Q: The target is a DUF2292 domain-containing protein from Planctomycetota, possibly just one domain of it: MKIADQSAIFVPMVTQGTTPTNQHKVTQLREAMAAILLEILQRGFHGTAGIELSVQDGTIQHIRRRVERIER

The starting binder is a nanobody, numbered sequentially along its chain: QVQLVESGGGLVQAGDSLTLSCAASGRTSSITAMGWFRQHPGKEREFVASILARSGITYYADSVKGRFTISRDDVKNMVYLQMNSLKPEDTAVYYCAAIASLSGGSDVPLKIYWGQGTQVTVSS

Structure prediction before any mutation:
């Protein structure tokens, strides 16, 4: 259930999730995760990967990816 | 489904440049990222570079940073790998890859598509 469903009683404020900035960042996040999977789902990859989001007042500021290989 | 065809490989001298091309066809709108991998003789395939389908953000393996550039032409559904300052250690079969979403609603329905590979040989 989305909390936004309760805003239908009054003219709802635009949520930060629908702003152009956040929509662009969410698209980038989805693509970055897919590219990380392409990079790491290979025989012989050992290590860790992750994505970190910096958020200010509900708005995504930065998306940082990390892929760390363990050489053996 | 997605089909990928590489071209542009060949024999070059150390220090030369070479451009690889990858033509994508089929359900290309489902592609979320594309990339290049390479496989040295007797070794596992390793990541070289990738490019995000919509944002165009690029990523590179440390061993090729500053020498290789991945780019795309959305009109032609082409992805390129510009390889400069080639070294004998770059000798490998290079594969184009794409990762695509098979359905719009699932967290995990991704498929990786591969080309047949193109040989790059760098002589000293």
């Amino acid at each position: 259930m989305k909390i936004a469903d309760q805003s239908a009683i009054f003219v709802p404020m635009v949520t930060q999730g629908t702003t152009p900035t956040n929509q662009h960042k969410v698209t980038q996040l989805r693509e970055a995760m897919a590219a990380i999977l392409l990079e790491i789902l290979q025989r012989g990859f050992h290590g860790t990967a992750g994505i970190e989001l910096s958020v200010q007042d509900g708005t995504i500021q930065h998306i940082r990816r990390r892929v760390e290989r363990i050489e053996r | 489904q997605v089909q990928l065809v590489e071209s542009g490989g060949g024999l070059v001298q150390a220090g030369d440049s070479l451009t690889l091309s990858c033509a994508a066809s089929g359900r290309t709108s489902s592609i979320t990222a594309m990339g290049w991998f390479r496989q040295h003789p007797g070794k596992e395939r390793e990541f070289v570079a990738s490019i995000l389908a919509r944002s165009g953000i690029t990523y590179y393996a440390d061993s090729v940073k500053g020498r290789f550039t991945i780019s795309r032409d959305d009109v032609k559904n082409m992805v390129y790998l510009q390889m400069n300052s080639l070294k004998p250690e770059d000798t490998a079969v290079y594969y184009c890859a794409a990762i695509a979403s098979l359905s719009g609603g699932s967290d995990v329905p991704l498929k990786i598509y591969w080309g047949q590979g193109t040989q790059v040989t760098v002589s000293s």

Where do they meet?

A: Mainly along the target's helix from Thr27 to Glu39, plus the following loop and Arg65 on a strand. All three binder CDRs take part, as do framework residues. Every structure and binding change here is computed, with nothing measured.

Q: The first candidate changes binder Met34 to Asp in CDR1 and Tyr59 to Val in CDR2. Met34 grazes target Leu38, and Tyr59 rests against target Arg65. Is predicted binding better or worse?

A: Worse, so the start remains the working design. No reliable pose emerges. Position 34 usually faces a nanobody's core, where a charge could be disruptive, though the shortened side chain at 59 may also matter.

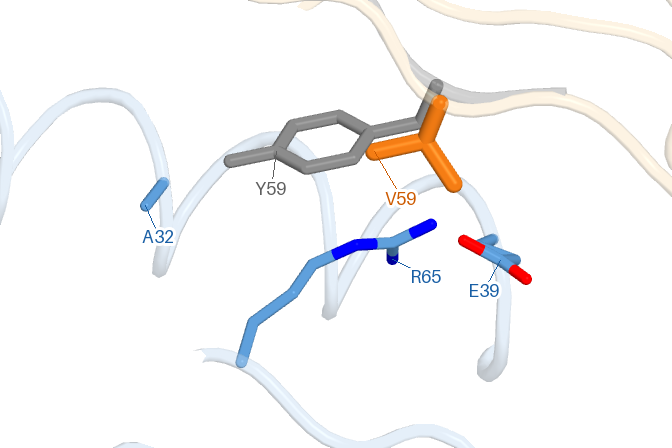
Tyr59 to Val, overlaid on the earlier pose near target Glu39 and Arg65, with the old side chain gray, the new orange and target residues blue. The close-ups each come from a single predicted structure, whose polar contacts are dashed; the text follows the consensus of the predictions, so the two can differ.

Q: In CDR2, Arg54 touches target Thr27 and Glu31, Ser55 touches target Gln28, and both hydrogen-bond to Glu31. With Arg54 to Ser and Ser55 to Ala, is the modelled binder tighter or looser?

A: Tighter, and this becomes the working design. Both positions keep backbone hydrogen bonds to target Glu31, Ser54 takes over the side-chain bond, and binder Ala53 adds another through its backbone. The smaller residues may let the loop settle around the carboxylate.

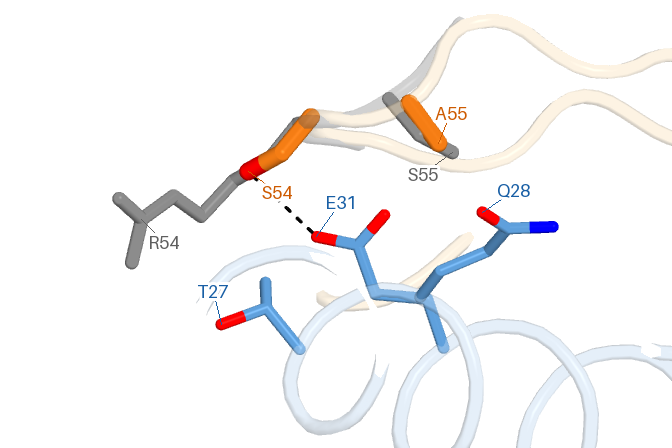
Arg54 to Ser and Ser55 to Ala, with target Thr27, Gln28 and Glu31.

Q: Take Tyr59 to Lys, beside target Arg65, and Ile99 to Val in CDR3, against target Ala34 and Leu38. Is weaker binding predicted?

A: Yes, weaker binding is expected. Lys59 trades the Arg65 contact for a salt bridge with target Glu39. Val99 keeps both partners, but binder Thr32 loses target Ala34. The new charge pair apparently cannot make up for smaller packing surfaces.

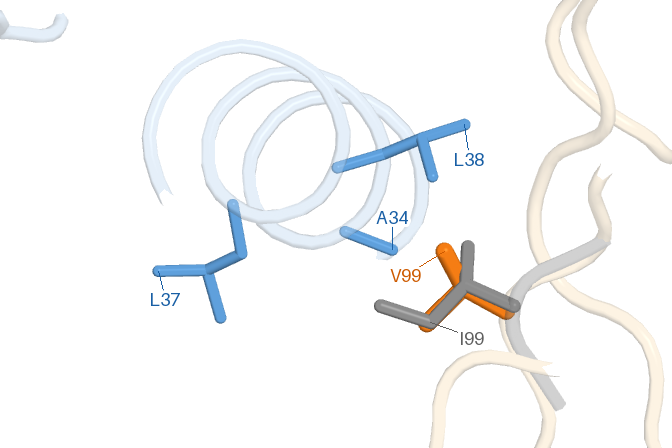
Ile99 to Val, with target Ala34, Leu37 and Leu38.

Q: Leu52 lies against target Glu31 and Ala32, and Ser54 hydrogen-bonds to that glutamate. Do Leu52 to Asp and Ser54 to Ala improve or worsen predicted binding?

A: They worsen it greatly, leaving no dependable pose. The pair puts a negative charge beside target Glu31 while removing a hydroxyl that bonds to it, and either could be costly.

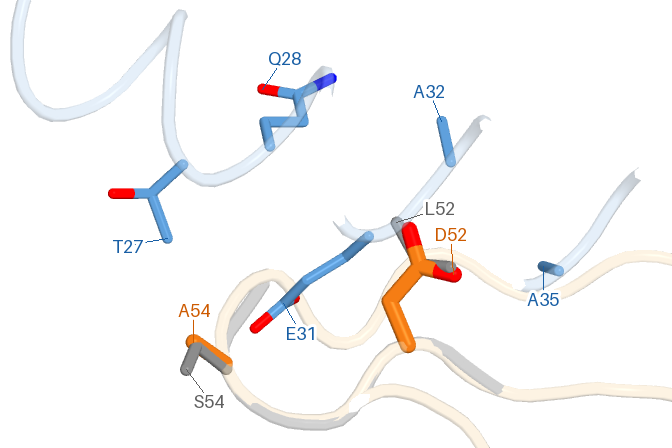
Leu52 to Asp and Ser54 to Ala, overlaid on the earlier pose near target Glu31 and Ala32.

Q: In CDR3, Ile99 covers target Ala34 and Leu38, while Ser106 brushes target Arg30. Is the candidate with Ile99 to Glu and Ser106 to Asn computed to be tighter or looser?

A: Far looser, and it cannot be placed confidently. The likelier cause is Glu99, since burying a carboxylate against nonpolar side chains costs it its water.

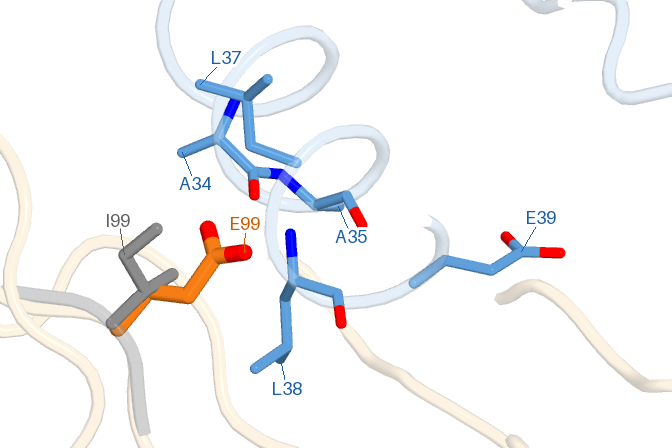
Ile99 to Glu, overlaid on the earlier pose near target Ala34, Leu37 and Leu38.

Q: Ser50 just reaches target Ala35, the Ala53 and Ala55 backbones bond to target Glu31, and Ala55 touches target Gln28. Is weaker binding expected from Ser50 to Leu, Ala53 to Asn and Ala55 to Glu?

A: Yes, much weaker in the prediction, with no trustworthy pose. All three add bulk to a close-fitting loop, and Glu55 may repel target Glu31.

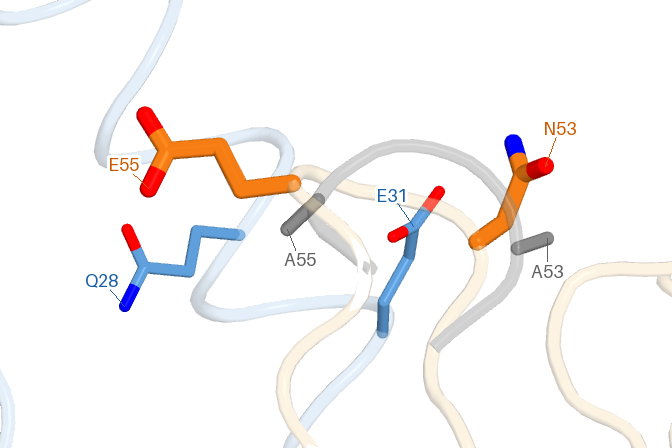
Ala55 to Glu and Ala53 to Asn, overlaid on the earlier pose with target Gln28 and Glu31.

Q: What about Ser50 to Asn, at the edge of target Ala35, with Leu52 to Ile, against target Glu31 and Ala32? Is modelled binding better or worse?

A: Much worse, again without a convincing pose. Isoleucine branches nearer the backbone than leucine and might fit the helix poorly, but Asn50 could share the blame.

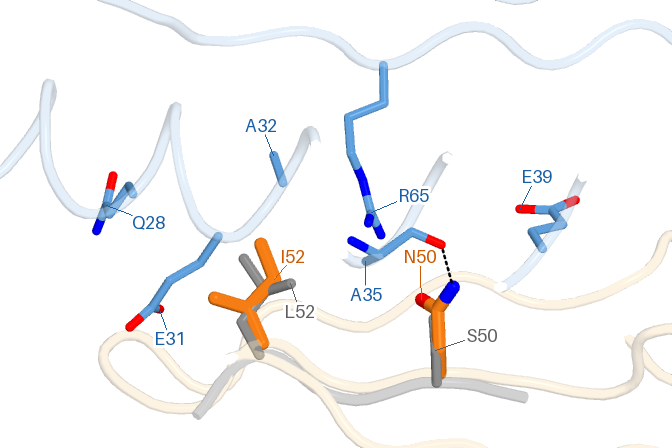
Leu52 to Ile and Ser50 to Asn, near target Glu31, Ala32 and Ala35.

Q: Binder Ala33 in CDR1 sits against target Ala35, and Ala53 bonds to target Glu31. Do Ala33 to Ser and Ala53 to Tyr give a tighter or looser predicted complex?

A: Looser, and the pose shifts. Tyr53 keeps its backbone bond, but Ser33 has no lasting contact. Binder Ala55 loses its Glu31 bond, and binder Ile57 leaves target Gln28. A polar group at 33 or a bulky ring at 53 may unseat the loops.

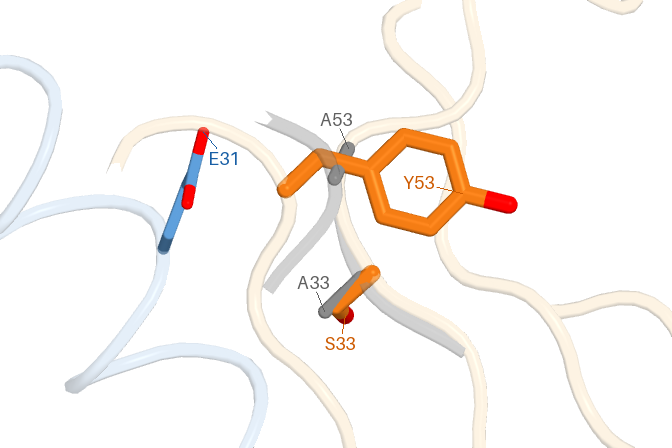
Ala53 to Tyr and Ala33 to Ser, with target Glu31 and the old binder overlaid on the new pose.

Q: Thr32 in CDR1 meets target Glu31 and Ala34, and Ile99 meets target Ala34 and Leu38. Is weaker binding predicted with Thr32 to Tyr and Ile99 to Met?

A: No, stronger binding is predicted, making this the working design. Both keep their partners, while Tyr32 also reaches target Arg30 and Met99 reaches target Leu37. Binder Ala33 gains target Ala34 too. The broad ring and long, flexible methionine probably cover more of the helix.

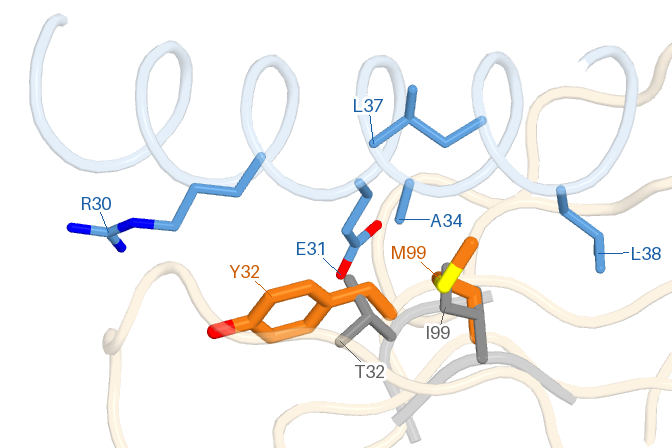
Ile99 to Met and Thr32 to Tyr, with target Arg30, Glu31, Ala34, Leu37 and Leu38.

Q: Consider Leu52 to Tyr, against target Glu31 and Ala32, and Leu110 to Ile in CDR3, which skims target Ala34 and Leu37. Is predicted binding better or worse?

A: Worse. Tyr52 adds a contact with target Ala35, but binder Ala53 loses its bond to Glu31, and Ile110 makes no steady contact. The ring may gain its extra packing by displacing CDR2.

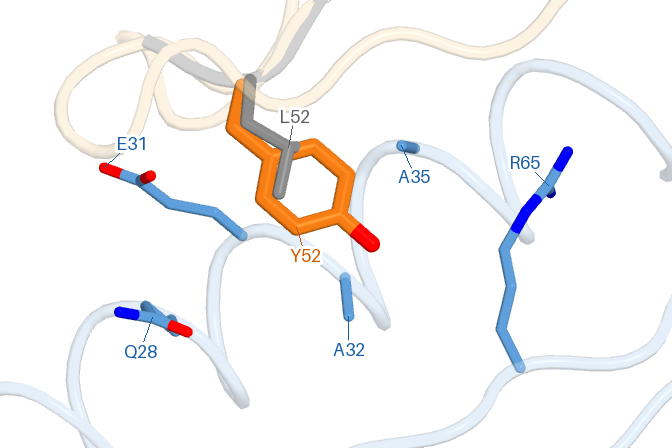
Leu52 to Tyr, near target Glu31, Ala32 and Ala35.

Q: Ser101 to Arg, Ser103 to Gly and Val108 to Asp all change CDR3 residues with no steady hold on the target. Is this candidate modelled as tighter or looser?

A: Tighter, and it becomes the working design. None of the new residues makes a lasting target contact, so contacts do not explain the gain. An effect on loop shape is possible.

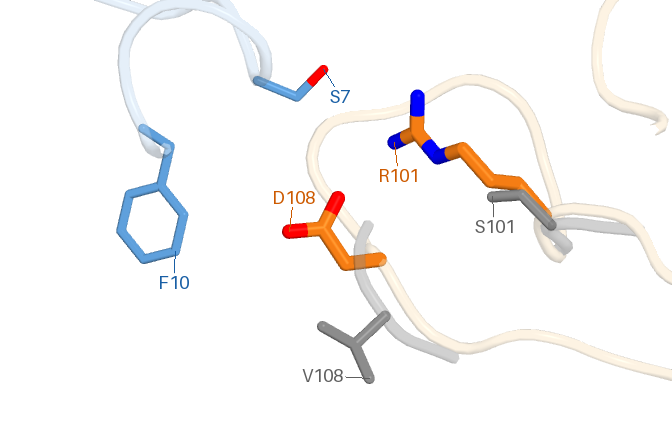
Val108 to Asp and Ser101 to Arg, with target Ser7 and Phe10.

Q: Ile57, Tyr59 and Ile112 touch target Gln28, Arg65 and Leu38, respectively. Is weaker binding expected for Ile57 to Val, Tyr59 to Phe and Ile112 to Leu?

A: Yes, far weaker binding is predicted. Val57 loses Gln28, while Phe59 and Leu112 keep their partners, and binder Phe47 and Leu110 even gain contacts. Shorter reach at 57 or the missing hydroxyl at 59 may matter, but the contacts hardly explain so large a drop.

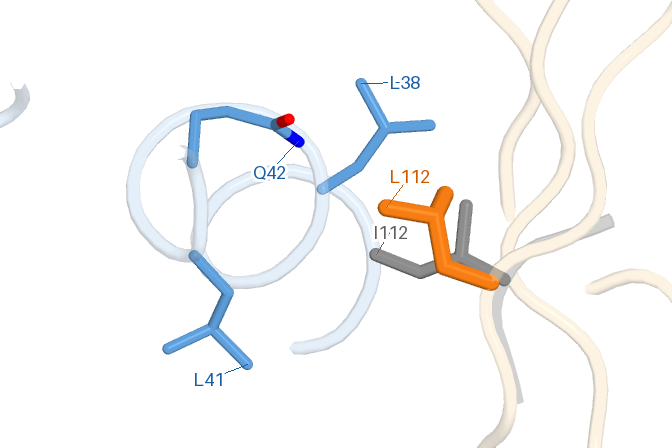
Ile112 to Leu, with target Leu38, Leu41 and Gln42.

Q: Ser50 lightly touches target Ala35, and Arg101 has no steady partner. Do Ser50 to Asn and Arg101 to Gly make computed binding better or worse?

A: Worse, although Asn50 hydrogen-bonds to the backbone of target Ala35. Gly101 still has no partner. Asparagine may crowd its position, or glycine may make CDR3 too flexible.

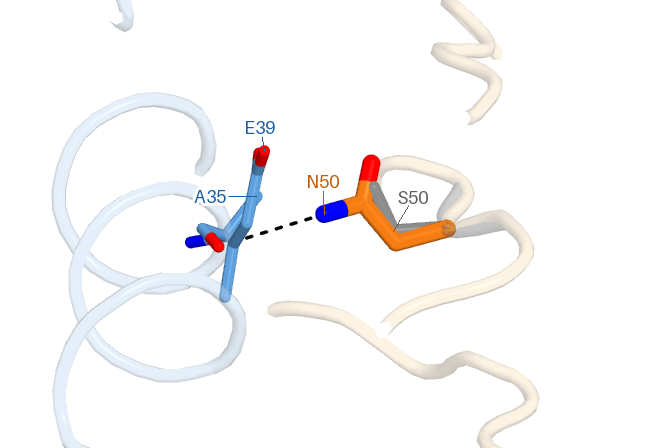
Ser50 to Asn, with target Ala35 and Glu39.

Q: Binder Ala33 touches target Ala34 and Ala35, Ala55 contacts target Gln28 and Glu31, and Met99 spans target Ala34, Leu37 and Leu38. With Ala33 to Val, Ala55 to Ser and Met99 to Leu, is the prediction tighter or looser?

A: Much looser. Val33 swaps target Ala35 for Leu38, Ser55 loses Gln28, and Leu99 loses Ala34. Binder Leu52, Ala53 and Ile57 also give up contacts. Extra bulk at 33 may lever CDR2 away from the helix, though no substitution is isolated.

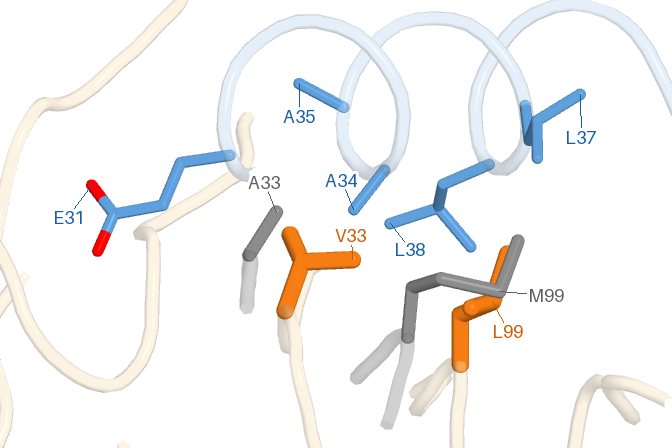
Ala33 to Val and Met99 to Leu, near target Ala34, Ala35, Leu37 and Leu38.

Q: Binder Gly35 in CDR1 scarcely reaches target Leu38, and Tyr59 leans on target Arg65. Should Gly35 to Glu with Tyr59 to Ala be expected to bind less well?

A: Yes, far less well in the model, which finds no reliable pose. Glu35 brings bulk and charge near a hydrophobic residue, while Ala59 removes the ring. Both plausibly hurt.

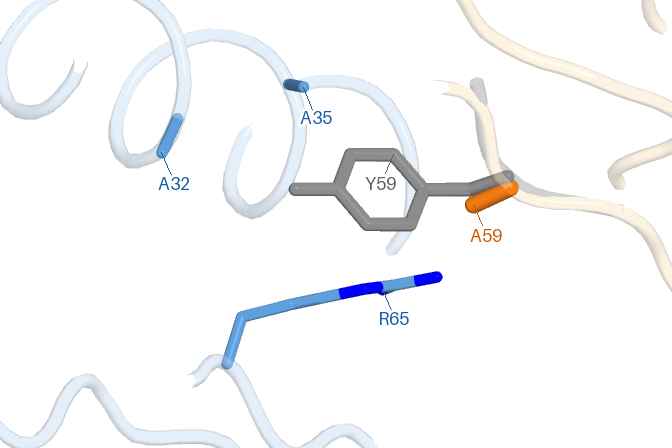
Tyr59 to Ala, overlaid on the earlier pose with target Ala32, Ala35 and Arg65.

Q: Binder Ala33 meets target Ala34 and Ala35, Ser50 grazes the latter, and Ser54 bonds to target Glu31. Is predicted binding better or worse with Ala33 to Leu, Ser50 to Val and Ser54 to Arg?

A: Far worse, with no credible pose. The starting binder accommodates Arg54, so crowding at 33 or 50 is the likelier reason the pose is lost.

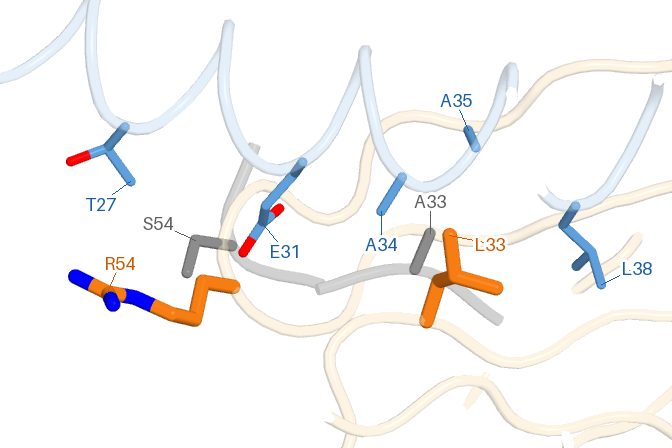
Ala33 to Leu and Ser54 to Arg, overlaid on the earlier pose near target Glu31, Ala34 and Ala35.

Q: Tyr32 now lies against target Glu31 and Ala34, while Arg101 has no lasting contact. Do Tyr32 to Arg and Arg101 to Tyr make the modelled complex tighter or looser?

A: Looser. Arg32 touches the same residues without forming a salt bridge to Glu31, and Tyr101 finds no partner. A ring may pack better at 32, or Arg101 may help indirectly.

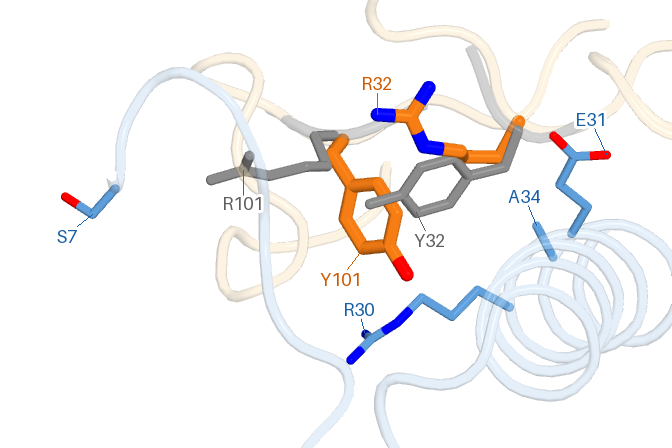
Tyr32 to Arg and Arg101 to Tyr, with target Ser7, Arg30, Glu31 and Ala34.

Q: Which design is best overall?

A: The one carrying Tyr32, Ser54, Ala55, Met99, Arg101, Gly103 and Asp108. It is predicted to bind far better than the start, with moderate confidence in its interface: QVQLVESGGGLVQAGDSLTLSCAASGRTSSIYAMGWFRQHPGKEREFVASILASAGITYYADSVKGRFTISRDDVKNMVYLQMNSLKPEDTAVYYCAAMARLGGGSDDPLKIYWGQGTQVTVSS

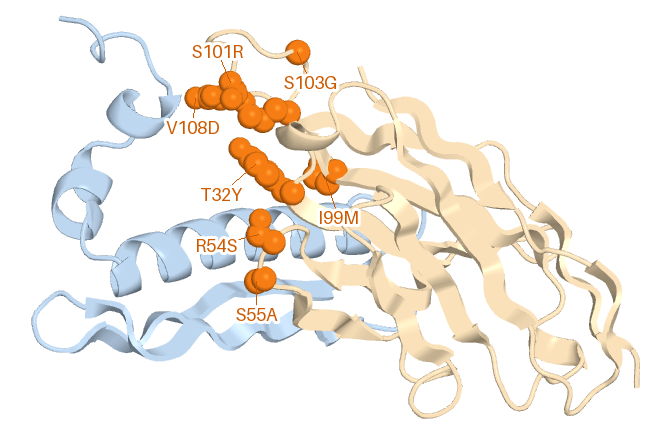
The final complex, with the target pale blue, the binder pale orange and side chains that differ from the start as orange spheres.

Q: What does this target want from a binder?

A: The predictions favor a compact CDR2 that holds target Glu31 through the backbone of binder residues 53 to 55 and the Ser54 hydroxyl, with Leu52 and Ile57 packed alongside and Tyr59 against target Arg65. Around target Ala34, Leu37 and Leu38, they favor nonpolar coverage from binder Tyr32, Met99 and Ile112, supported by framework Phe37, Phe47 and Trp114 further along the site. They also favor Arg101, Gly103 and Asp108 together, for reasons the contacts leave open.

Because the substitutions come in groups, individual preferences remain inferences. Still, the predictions argue for keeping binder positions 33, 35, 50 and 53 small, avoiding acidic side chains near target Glu31 or the hydrophobic patch, and not giving up existing packing for a new salt bridge or hydrogen bond.